Client: One residue stands out on this target: a single phenylalanine, F, the only aromatic side chain at a site made mostly of glutamine, charged residues and small or greasy ones. The target is a bacterial outer membrane protein of the OmpH family, and the binder is a 66-residue minibinder. These are the two sequences, with the starting design as our first template, meaning the best design so far.
Target sequence: MKLRLIIVAMVFSFLTQAAEGGFKLGFVDLQKTLQGVEAGKTAKSTLEKEVTAKRTGLEKQQQQLQKEAEEFEKKSGLMNEAAKTQKQQELQKKFAELQKTAAESQMELQKRERELTKPIIDEIRSVVEALGREKGMTLVLEKNEGAVLYAQSGEDLTEAVIERFNTRSKSKKK
Starting binder sequence: ARRRERRRRDGRIAAAIRLFLRLFRLFLRILFEDADDDFSFFNPNRSPLLPRLLELLQRALRALFE

Computed backbone of the complex, before any changes:
């Protein structure tokens, strides 16, 4: 009788303690964190400048090519067929180059975004690890794009991560 | 009849060029539209249209020699 009660009590105490202290969930919105940290804002500003430069260059090429196409349309009625065919081929080549430059610019900007954000995301993960340890978290998940469909409870660490990240950044500058 | 066919061809080429330039300006607008509130300028969820627009630009170019 006594031994059975002691075993049940020890099992119950173990199960109770596992339920209360063995699991603590945290969430981080990485997109919001990236946009909220100072290094993320700087990276966004840098990327915006590069995007503007690419856009300006592509628009200039497009405007030049539009002017050439308009001149050809005006003058084509005065051209013999051989000259007209040659000019059409020249324009097609220039339109193909414009399309190629635009496609390459899209790929370069995607690559550049990854380059600028990777070191910031790495530091965010370091901050999340530190905060997770300090708060006794069992697991910290990304709160993004429906990867977590349901959680009964959990602490949103996003603002704490932003604050800690920015504090570390100021200490490193000094 | 031959002159009429050449004039129709020239009209189609001019139309294809104008369509290409309009599609290209739309491509630039979409490419650069969402810089303000989202870090990911090339968010795949936001710009499924860019590969489509590049394909349409290729079709417009091909039409210049059809």
């Amino acid at each position: 009788m006594k031994l059975r009660l002691i075993i049940v009590a020890m099992v119950f105490s173990f199960l109770t303690q596992a339920a209360e202290g063995g699991f603590k969930l945290g969430f981080v919105d990485l997109q919001k964190t990236l946009q909220g940290v100072e290094a993320g804002k700087t990276a966004k500003s840098t990327l915006e400048k590069e995007v503007t430069a690419k856009r300006t260059g592509l628009e200039k090429q497009q405007q030049q090519l539009q002017k050439e196409a308009e001149e050809f349309e005006k003058k084509s009625g005065l051209m013999n067929e051989a000259a007209k065919t040659q000019k059409q081929q020249e324009l097609q080549k220039k339109f193909a180059e414009l399309q190629k430059t635009a496609a390459e610019s899209q790929m370069e900007l995607q690559k550049r975004e990854r380059e600028l954000t990777k070191p910031i995301i790495d530091e965010i993960r370091s901050v999340v690890e530190a905060l997770g340890r300090e708060k006794g978290m069992t697991l910290v998940l990304e709160k993004n794009e429906g990867a977590v469909l349901y959680a009964q409870s959990g602490e949103d660490l996003t603002e704490a991560v932003i604050e800690r990240f920015n504090t570390r950044s100021k200490s490193k500058k000094k | 009849a031959r002159r009429r066919e050449r004039r129709r061809r020239d009209g189609r080429i001019a139309a294809a060029i104008r369509l290409f330039l309009r599609l290209f300006r739309l491509f630039l607008r979409i490419l650069f539209e969402d810089a303000d509130d989202d870090f990911s300028f090339f968010n795949p969820n936001r710009s499924p249209l860019l590969p489509r627009l590049l394909e349409l630009l290729q079709r417009a170019l091909r039409a210049l020699f059809e």
What meets that phenylalanine, and how firm is the evidence?

Consultant: It is F95 of the target, and in the starting design the binder's I17, F20, L21 and L61 pack against it. The first three belong to helix 1, L61 to helix 2. The loop between the helices reaches the target's Q35, L47 and L109. As for evidence, every structure and every outcome we discuss is computed; none is a laboratory measurement, so real binding remains unknown.

Client: I was wondering whether you might tell me if the L21F/F42S candidate makes this a weaker binder of the target. One edit is in helix 1, the other in the loop.

Consultant: Not weaker; stronger, by prediction, so both edits enter the template. L21 touches Q62, Q66 and F95, and F21 keeps all three while adding L65. In the loop, F42 packs on L109, whereas S42 hydrogen-bonds to E113 and to the backbone of Q110. An aromatic ring among greasy neighbours and a small polar group among polar ones both seem reasonable, but the two edits can't be credited separately.

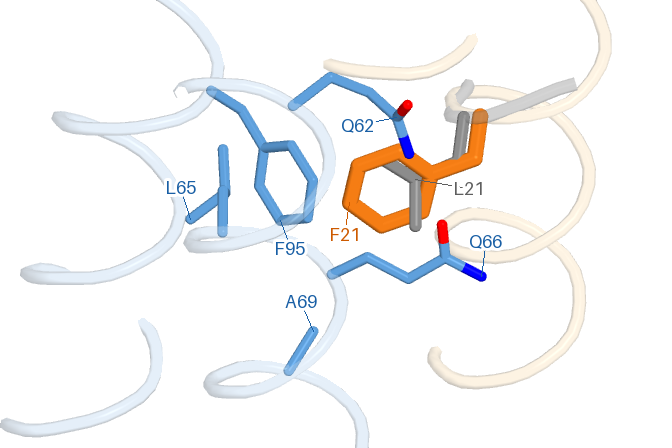
L21F in close-up, with the old side chain gray, the new one orange and target residues Q62, L65, Q66, A69 and F95 blue. Only one of the repeated predictions is pictured each time, with dashes for its possible hydrogen bonds; some don't hold up in repeat predictions, and the text doesn't count them.

Client: Does L28A/F32Y favour binding or disfavour it? Both edits are in helix 1.

Consultant: It disfavours it, the models suggest, and the template stands. L28 packs on L58 and E59, and F32 on V51, K54, R55 and L58. With A28 and Y32 the prediction doesn't settle on a trustworthy pose, so no new contacts can be read. Alanine's smaller greasy surface may be part of the cause, though the pair can't be separated.

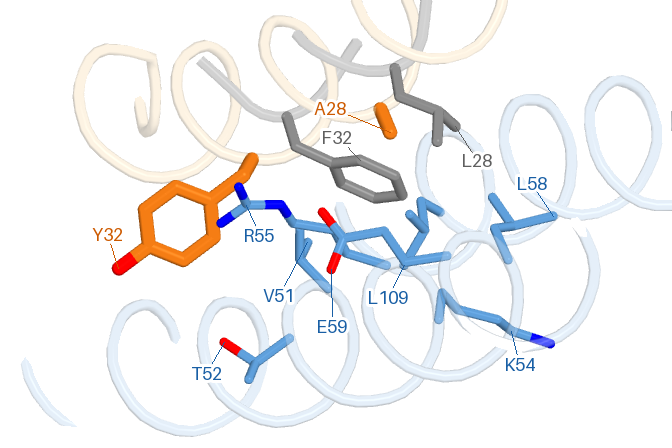
L28A and F32Y in close-up, with target residues V51, T52, K54, R55, L58, E59 and L109.

Client: What does F21Y do to binding? It adds just one hydroxyl to the ring near F95.

Consultant: It weakens predicted binding, and by a large margin, so F21 stays. F21 packs on Q62, L65, Q66 and F95; for Y21 no reliable pose emerges. Since this edit is alone, the loss belongs to it. My inference is that the added polar group sits poorly beside L65 and F95.

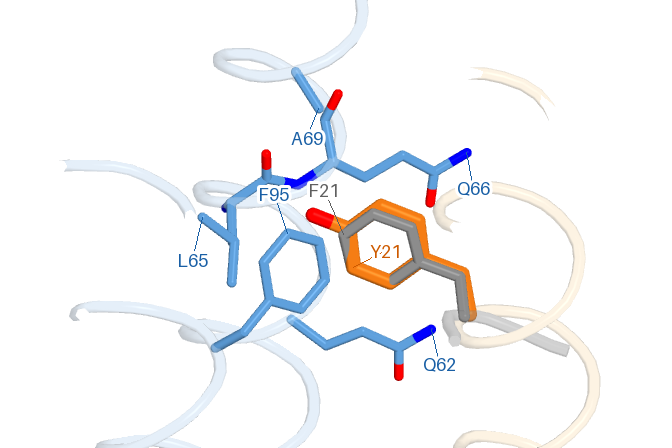
F21Y in close-up, with target residues Q62, L65, Q66, A69 and F95.

Client: What's the verdict on F32Q, a greasy ring exchanged for an amide in helix 1?

Consultant: Favourable: predicted binding improves greatly, and Q32 joins the template. F32 packs on V51, K54, R55 and L58. Q32 keeps only R55 from that set, but hydrogen-bonds to both R55 and T52. Nearby, F24 gains L58 and L28 gains R55, while F41 loses V51 and L109. A polar side chain probably suits the polar pair T52 and R55 better than a phenylalanine does.

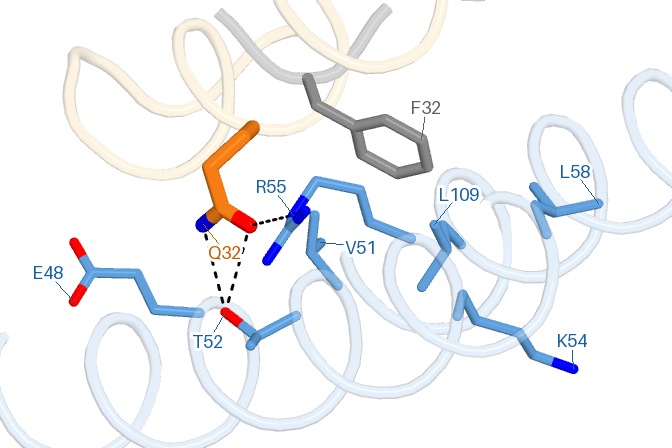
F32Q in close-up, with target residues E48, V51, T52, K54, R55, L58 and L109.

Client: Statement: L26E/N45I/L53S would impair recognition of the target. True? That is one edit in each helix and one in the loop.

Consultant: True, recognition would be impaired according to the models, and the template is kept. Neither position 26 nor 53 has steady target contact before or after. N45 has none either, yet I45 packs on L47, Q110 and E113 and makes a backbone hydrogen bond to E113. Against that, F41 loses E113, and L54 loses its backbone hydrogen bond to Q99 and its packing on A102. Those losses may outweigh the gain, but the contacts don't single out an edit.

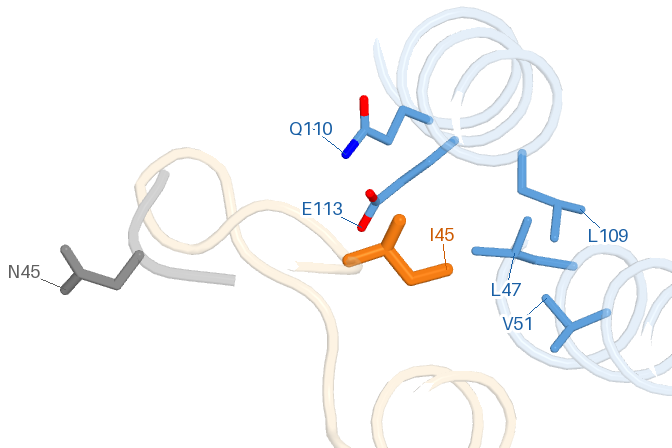
N45I in close-up, the old binder laid onto the new pose, with target residues L47, V51, L109, Q110 and E113.

Client: I was wondering whether you might tell me if D36R, at the end of helix 1, makes this a weaker binder.

Consultant: Not weaker, just equivalent in the predictions; the template doesn't change. D36 lies near E48, a like charge. R36 removes that clash and its backbone hydrogen-bonds to K44, while F41 gains L47 and V51. Relief from repulsion looks sensible on paper, but here it earns no clear advantage.

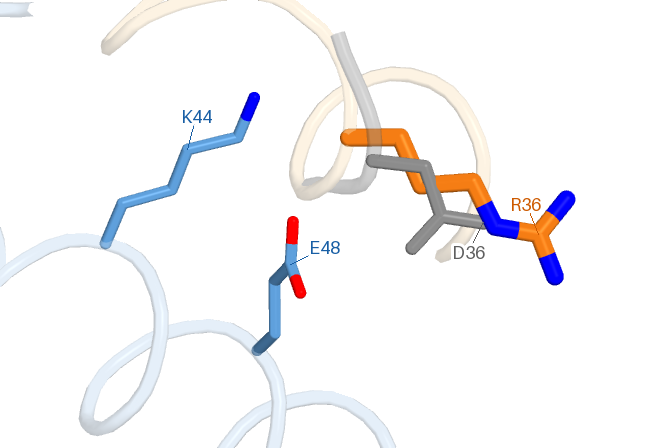
D36R in close-up, with target residues K44 and E48.

Client: Does R25D favour binding or disfavour it? It reverses a charge in helix 1.

Consultant: Neither, it seems: the computed ranking is about level, and R25 remains. R25 hydrogen-bonds to Q66, D25 to Q62 instead. Glutamine is uncharged and can pair with either sign, which would explain why the reversal costs little.

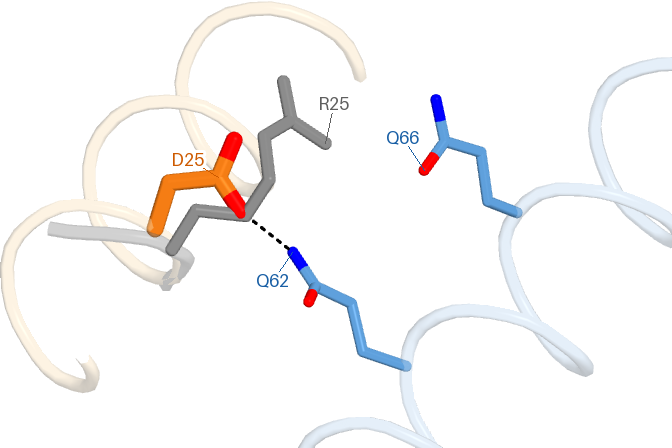
R25D in close-up, with target residues Q62 and Q66.

Client: What does I17Q/D38S/R46L do to binding? The first edit is in helix 1, the others in the loop.

Consultant: It weakens it, by prediction, and the template holds. Q17 still packs on F95, as I17 does. D38 packs on Q31 and hydrogen-bonds to Q35, but S38 has no steady contact. Position 46 touches nothing reliably either way. Losing the aspartate's contacts is one plausible cause, though a polar side chain against F95 could be another.

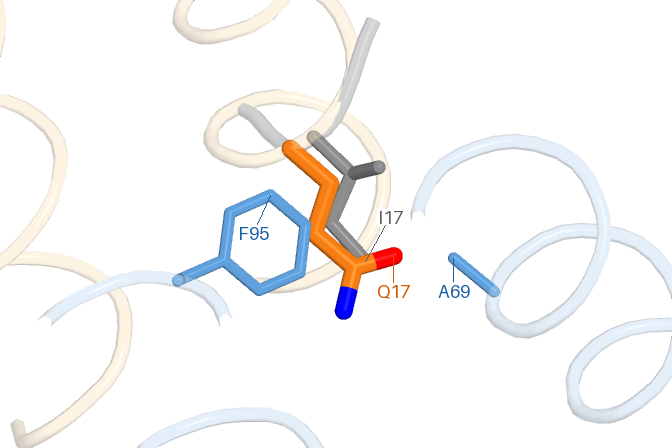
I17Q in close-up, with target residues A69 and F95.

Client: What's the verdict on F21K/Q32Y/D38N, two helix 1 edits and one in the loop?

Consultant: Unfavourable, with much weaker predicted binding; none is carried forward. K21 keeps only Q66, giving up Q62, L65 and F95. Y32 packs on V51 and R55 but lacks Q32's hydrogen bonds to T52 and R55. N38 loses Q31 and Q35 and merely grazes E113. A charged lysine is a poor stand-in for an aromatic ring beside L65 and F95, I'd infer, but the three losses arrive together.

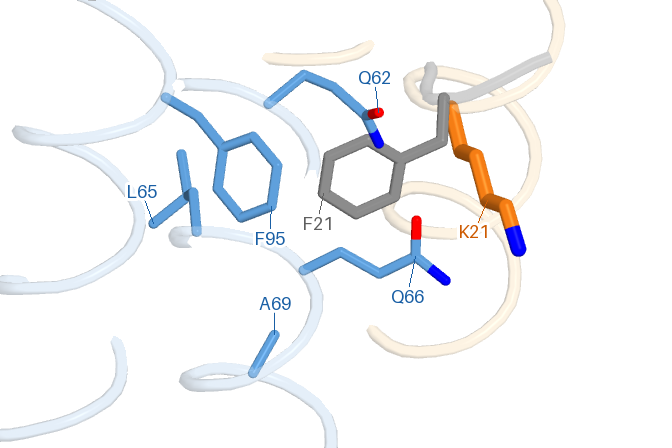
F21K in close-up, with target residues Q62, L65, Q66, A69 and F95.

Client: Statement: D36R/F39G/Q58D would impair recognition of the target. True? The positions are the end of helix 1, the loop and helix 2.

Consultant: Not true; predicted recognition would improve, and all three edits join the template. R36 again makes a backbone hydrogen bond to K44. F39 packs on L34, A43, K44, E113 and T117, while G39 only skims Q31 and Q35. Position 58 stays at the fringe, near Q99. In the new pose F41 covers L34, A43, K44 and T117, so the small glycine may leave that patch to it. D36R alone is neutral, but F39G and Q58D aren't isolated.

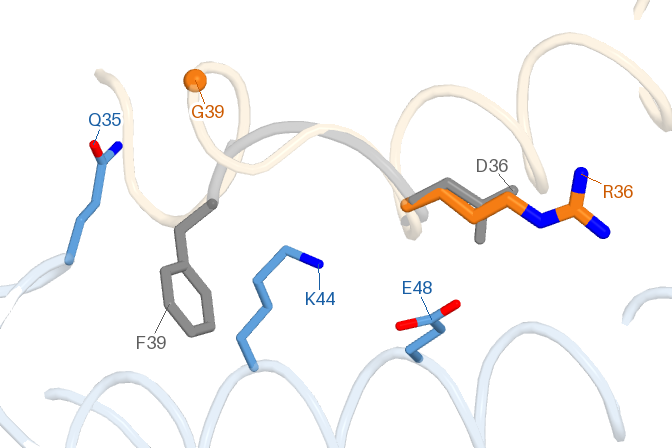
D36R and F39G in close-up, the old binder laid onto the new pose, with target residues Q35, K44 and E48.

Client: I was wondering whether you might tell me if L26E/A63V, one edit in each helix, makes this a weaker binder.

Consultant: Not weaker, just equivalent as modelled, so the template is unchanged. Neither position has steady target contact before or after. L61 gains Q99 and F65 gains A96, with no visible benefit. Side chains that don't meet the target would be expected to matter little to recognition.

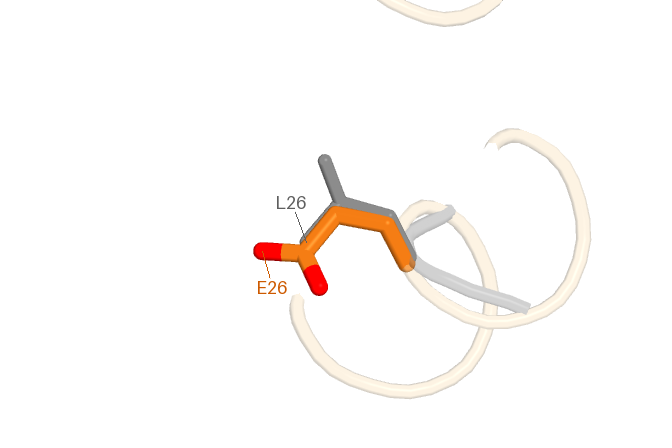
L26E in close-up, where no target residue is close enough to be drawn.

Client: Does D38S/S40R/S42P, all in the loop, favour binding or disfavour it?

Consultant: It disfavours it, by prediction, and the template survives. D38 has a salt bridge with K44 and a backbone hydrogen bond to Q35; S38 keeps only the latter. R40, like S40, makes only marginal contact. S42 has backbone hydrogen bonds to Q31 and E113, and P42 retains just the one to Q31, while packing on L34, E113 and T117. The lost charge pairing likely hurts, but the edits can't be told apart.

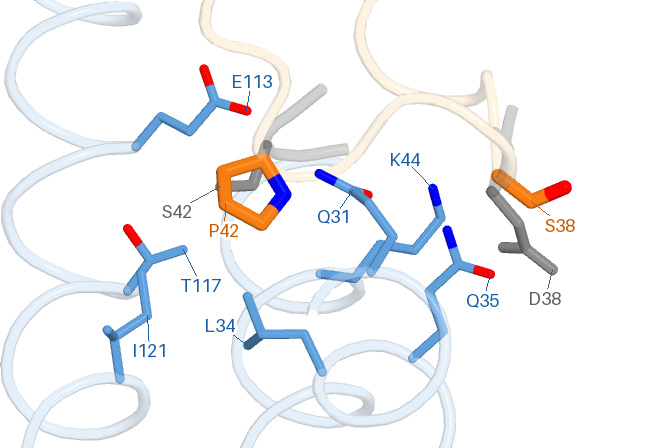
D38S and S42P in close-up, with target residues Q31, L34, Q35, K44, E113, T117 and I121.

Client: What does D37S/S40R do to binding, again in the loop?

Consultant: It weakens predicted binding, so neither edit is kept. Position 37 brushes K44 and position 40 brushes E113, before and after alike. The only listed loss is L31's packing on R55. Removing a negative charge near K44 might contribute, but the contacts don't really explain the result.

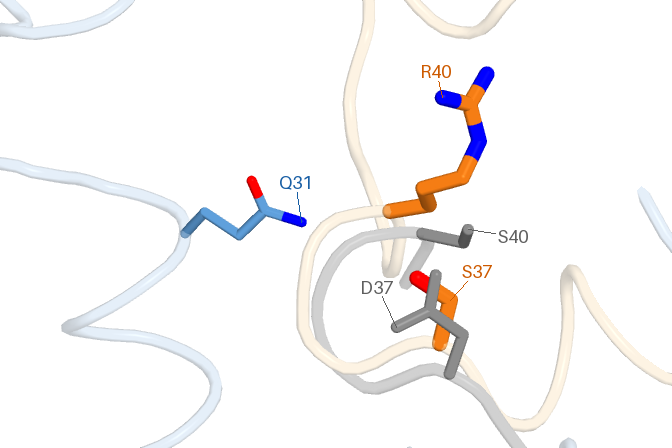
D37S and S40R in close-up, with target residue Q31.

Client: What's the verdict on D38S/F41L, two more loop edits?

Consultant: Unfavourable, with weaker predicted binding; the template keeps D38 and F41. S38 loses the salt bridge with K44 and the backbone hydrogen bond to Q35. F41 packs on L34, A43, K44, L47 and T117, with backbone hydrogen bonds to Q31 and Q35. L41 holds A43, K44 and T117 and adds E113, but loses L34, L47 and both hydrogen bonds. Leucine's smaller greasy surface may cover this patch less well, though D38S shares the blame.

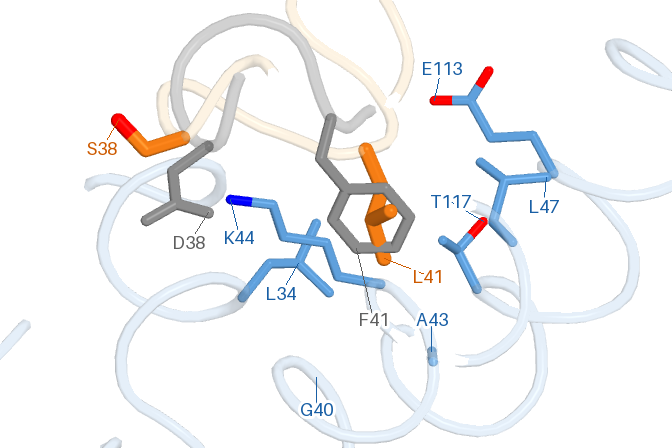
D38S and F41L in close-up, with target residues L34, G40, A43, K44, L47, E113 and T117.

Client: Statement: S40D/D58E, one edit in the loop and one in helix 2, would impair recognition of the target. True?

Consultant: True, the predictions have recognition impaired, and the template stays put. Both positions remain marginal: D40 near Q31 and E113, E58 near Q99. Elsewhere, L31 loses V51 and R55, and D38 loses its packing on K44. Why such peripheral edits would cause this isn't clear from the contacts.

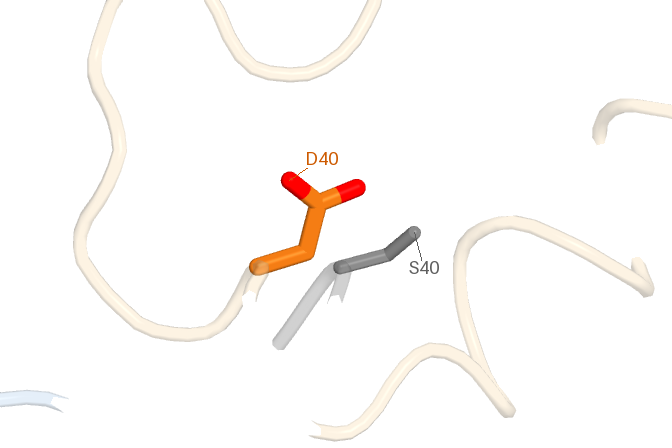
S40D in close-up, where no target residue is close enough to be drawn.

Client: I was wondering whether you might tell me if R29D/D38S/R46L makes this a weaker binder. One edit is in helix 1, two are in the loop.

Consultant: Yes, a weaker binder, by prediction, and the template is retained. D29 gains a salt bridge with R55, where R29 has no steady contact. But S38 gives up the salt bridge with K44, and L46 gives up R46's with E113. One charge pairing gained for two lost is a plausible reason.

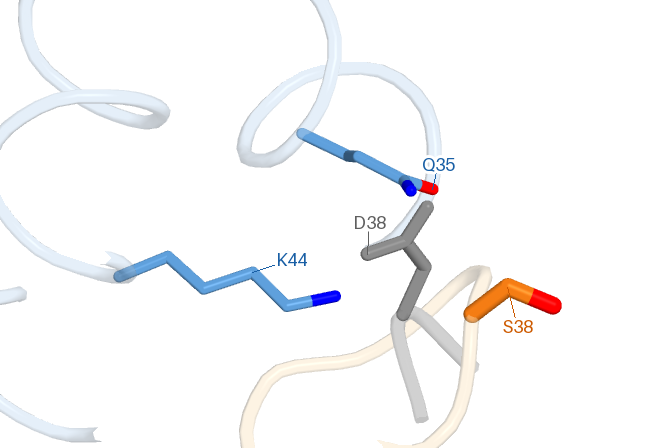
D38S in close-up, with target residues Q35 and K44.

Client: So which design ends up best, and what does this target want from a binder?

Consultant: The best is the template carrying L21F, F32Q, D36R, F39G, F42S and Q58D, predicted to be far better than the starting design.
Final binder sequence: ARRRERRRRDGRIAAAIRLFFRLFRLFLRILQEDARDDGSFSNPNRSPLLPRLLELLDRALRALFE

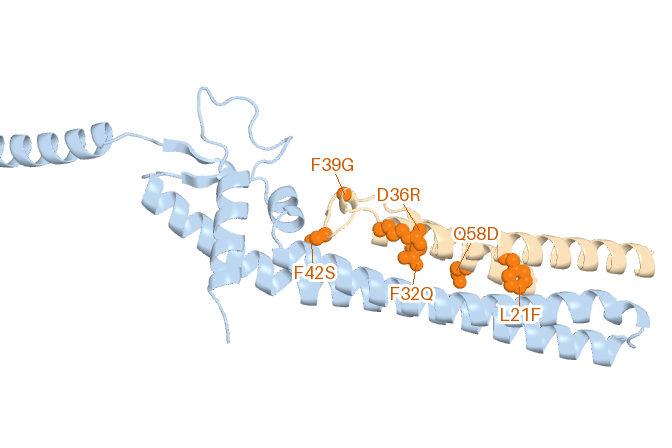
The whole final complex, target pale blue and binder pale orange, with side chains that differ from the start as orange spheres.

Client: And the lessons?

Consultant: Around F95, the predictions favor a greasy helix face, with F21 at its heart: even one added hydroxyl is heavily penalised. F20, F24, L28, L31, L54 and L61 extend that face, though most were never tested alone. At position 32, beside T52 and R55, they favor glutamine over phenylalanine; tyrosine appears only in losing combinations.

In the loop, an aromatic at 41 suits the patch around L34, A43 and L47, and an aspartate at 38 suits K44. Every candidate replacing D38 ranks worse, but always with other edits alongside. A small residue at 39 and a serine at 42 come with improvements, also in company. R46 can pair with E113.

Avoid putting charge or extra polarity at position 21, and be wary of giving up the loop's charge pairings. Position 25 tolerates either charge, and 36 accepts arginine without clear gain on its own. Contact lists alone are an imperfect guide: some candidates gain contacts and still rank worse.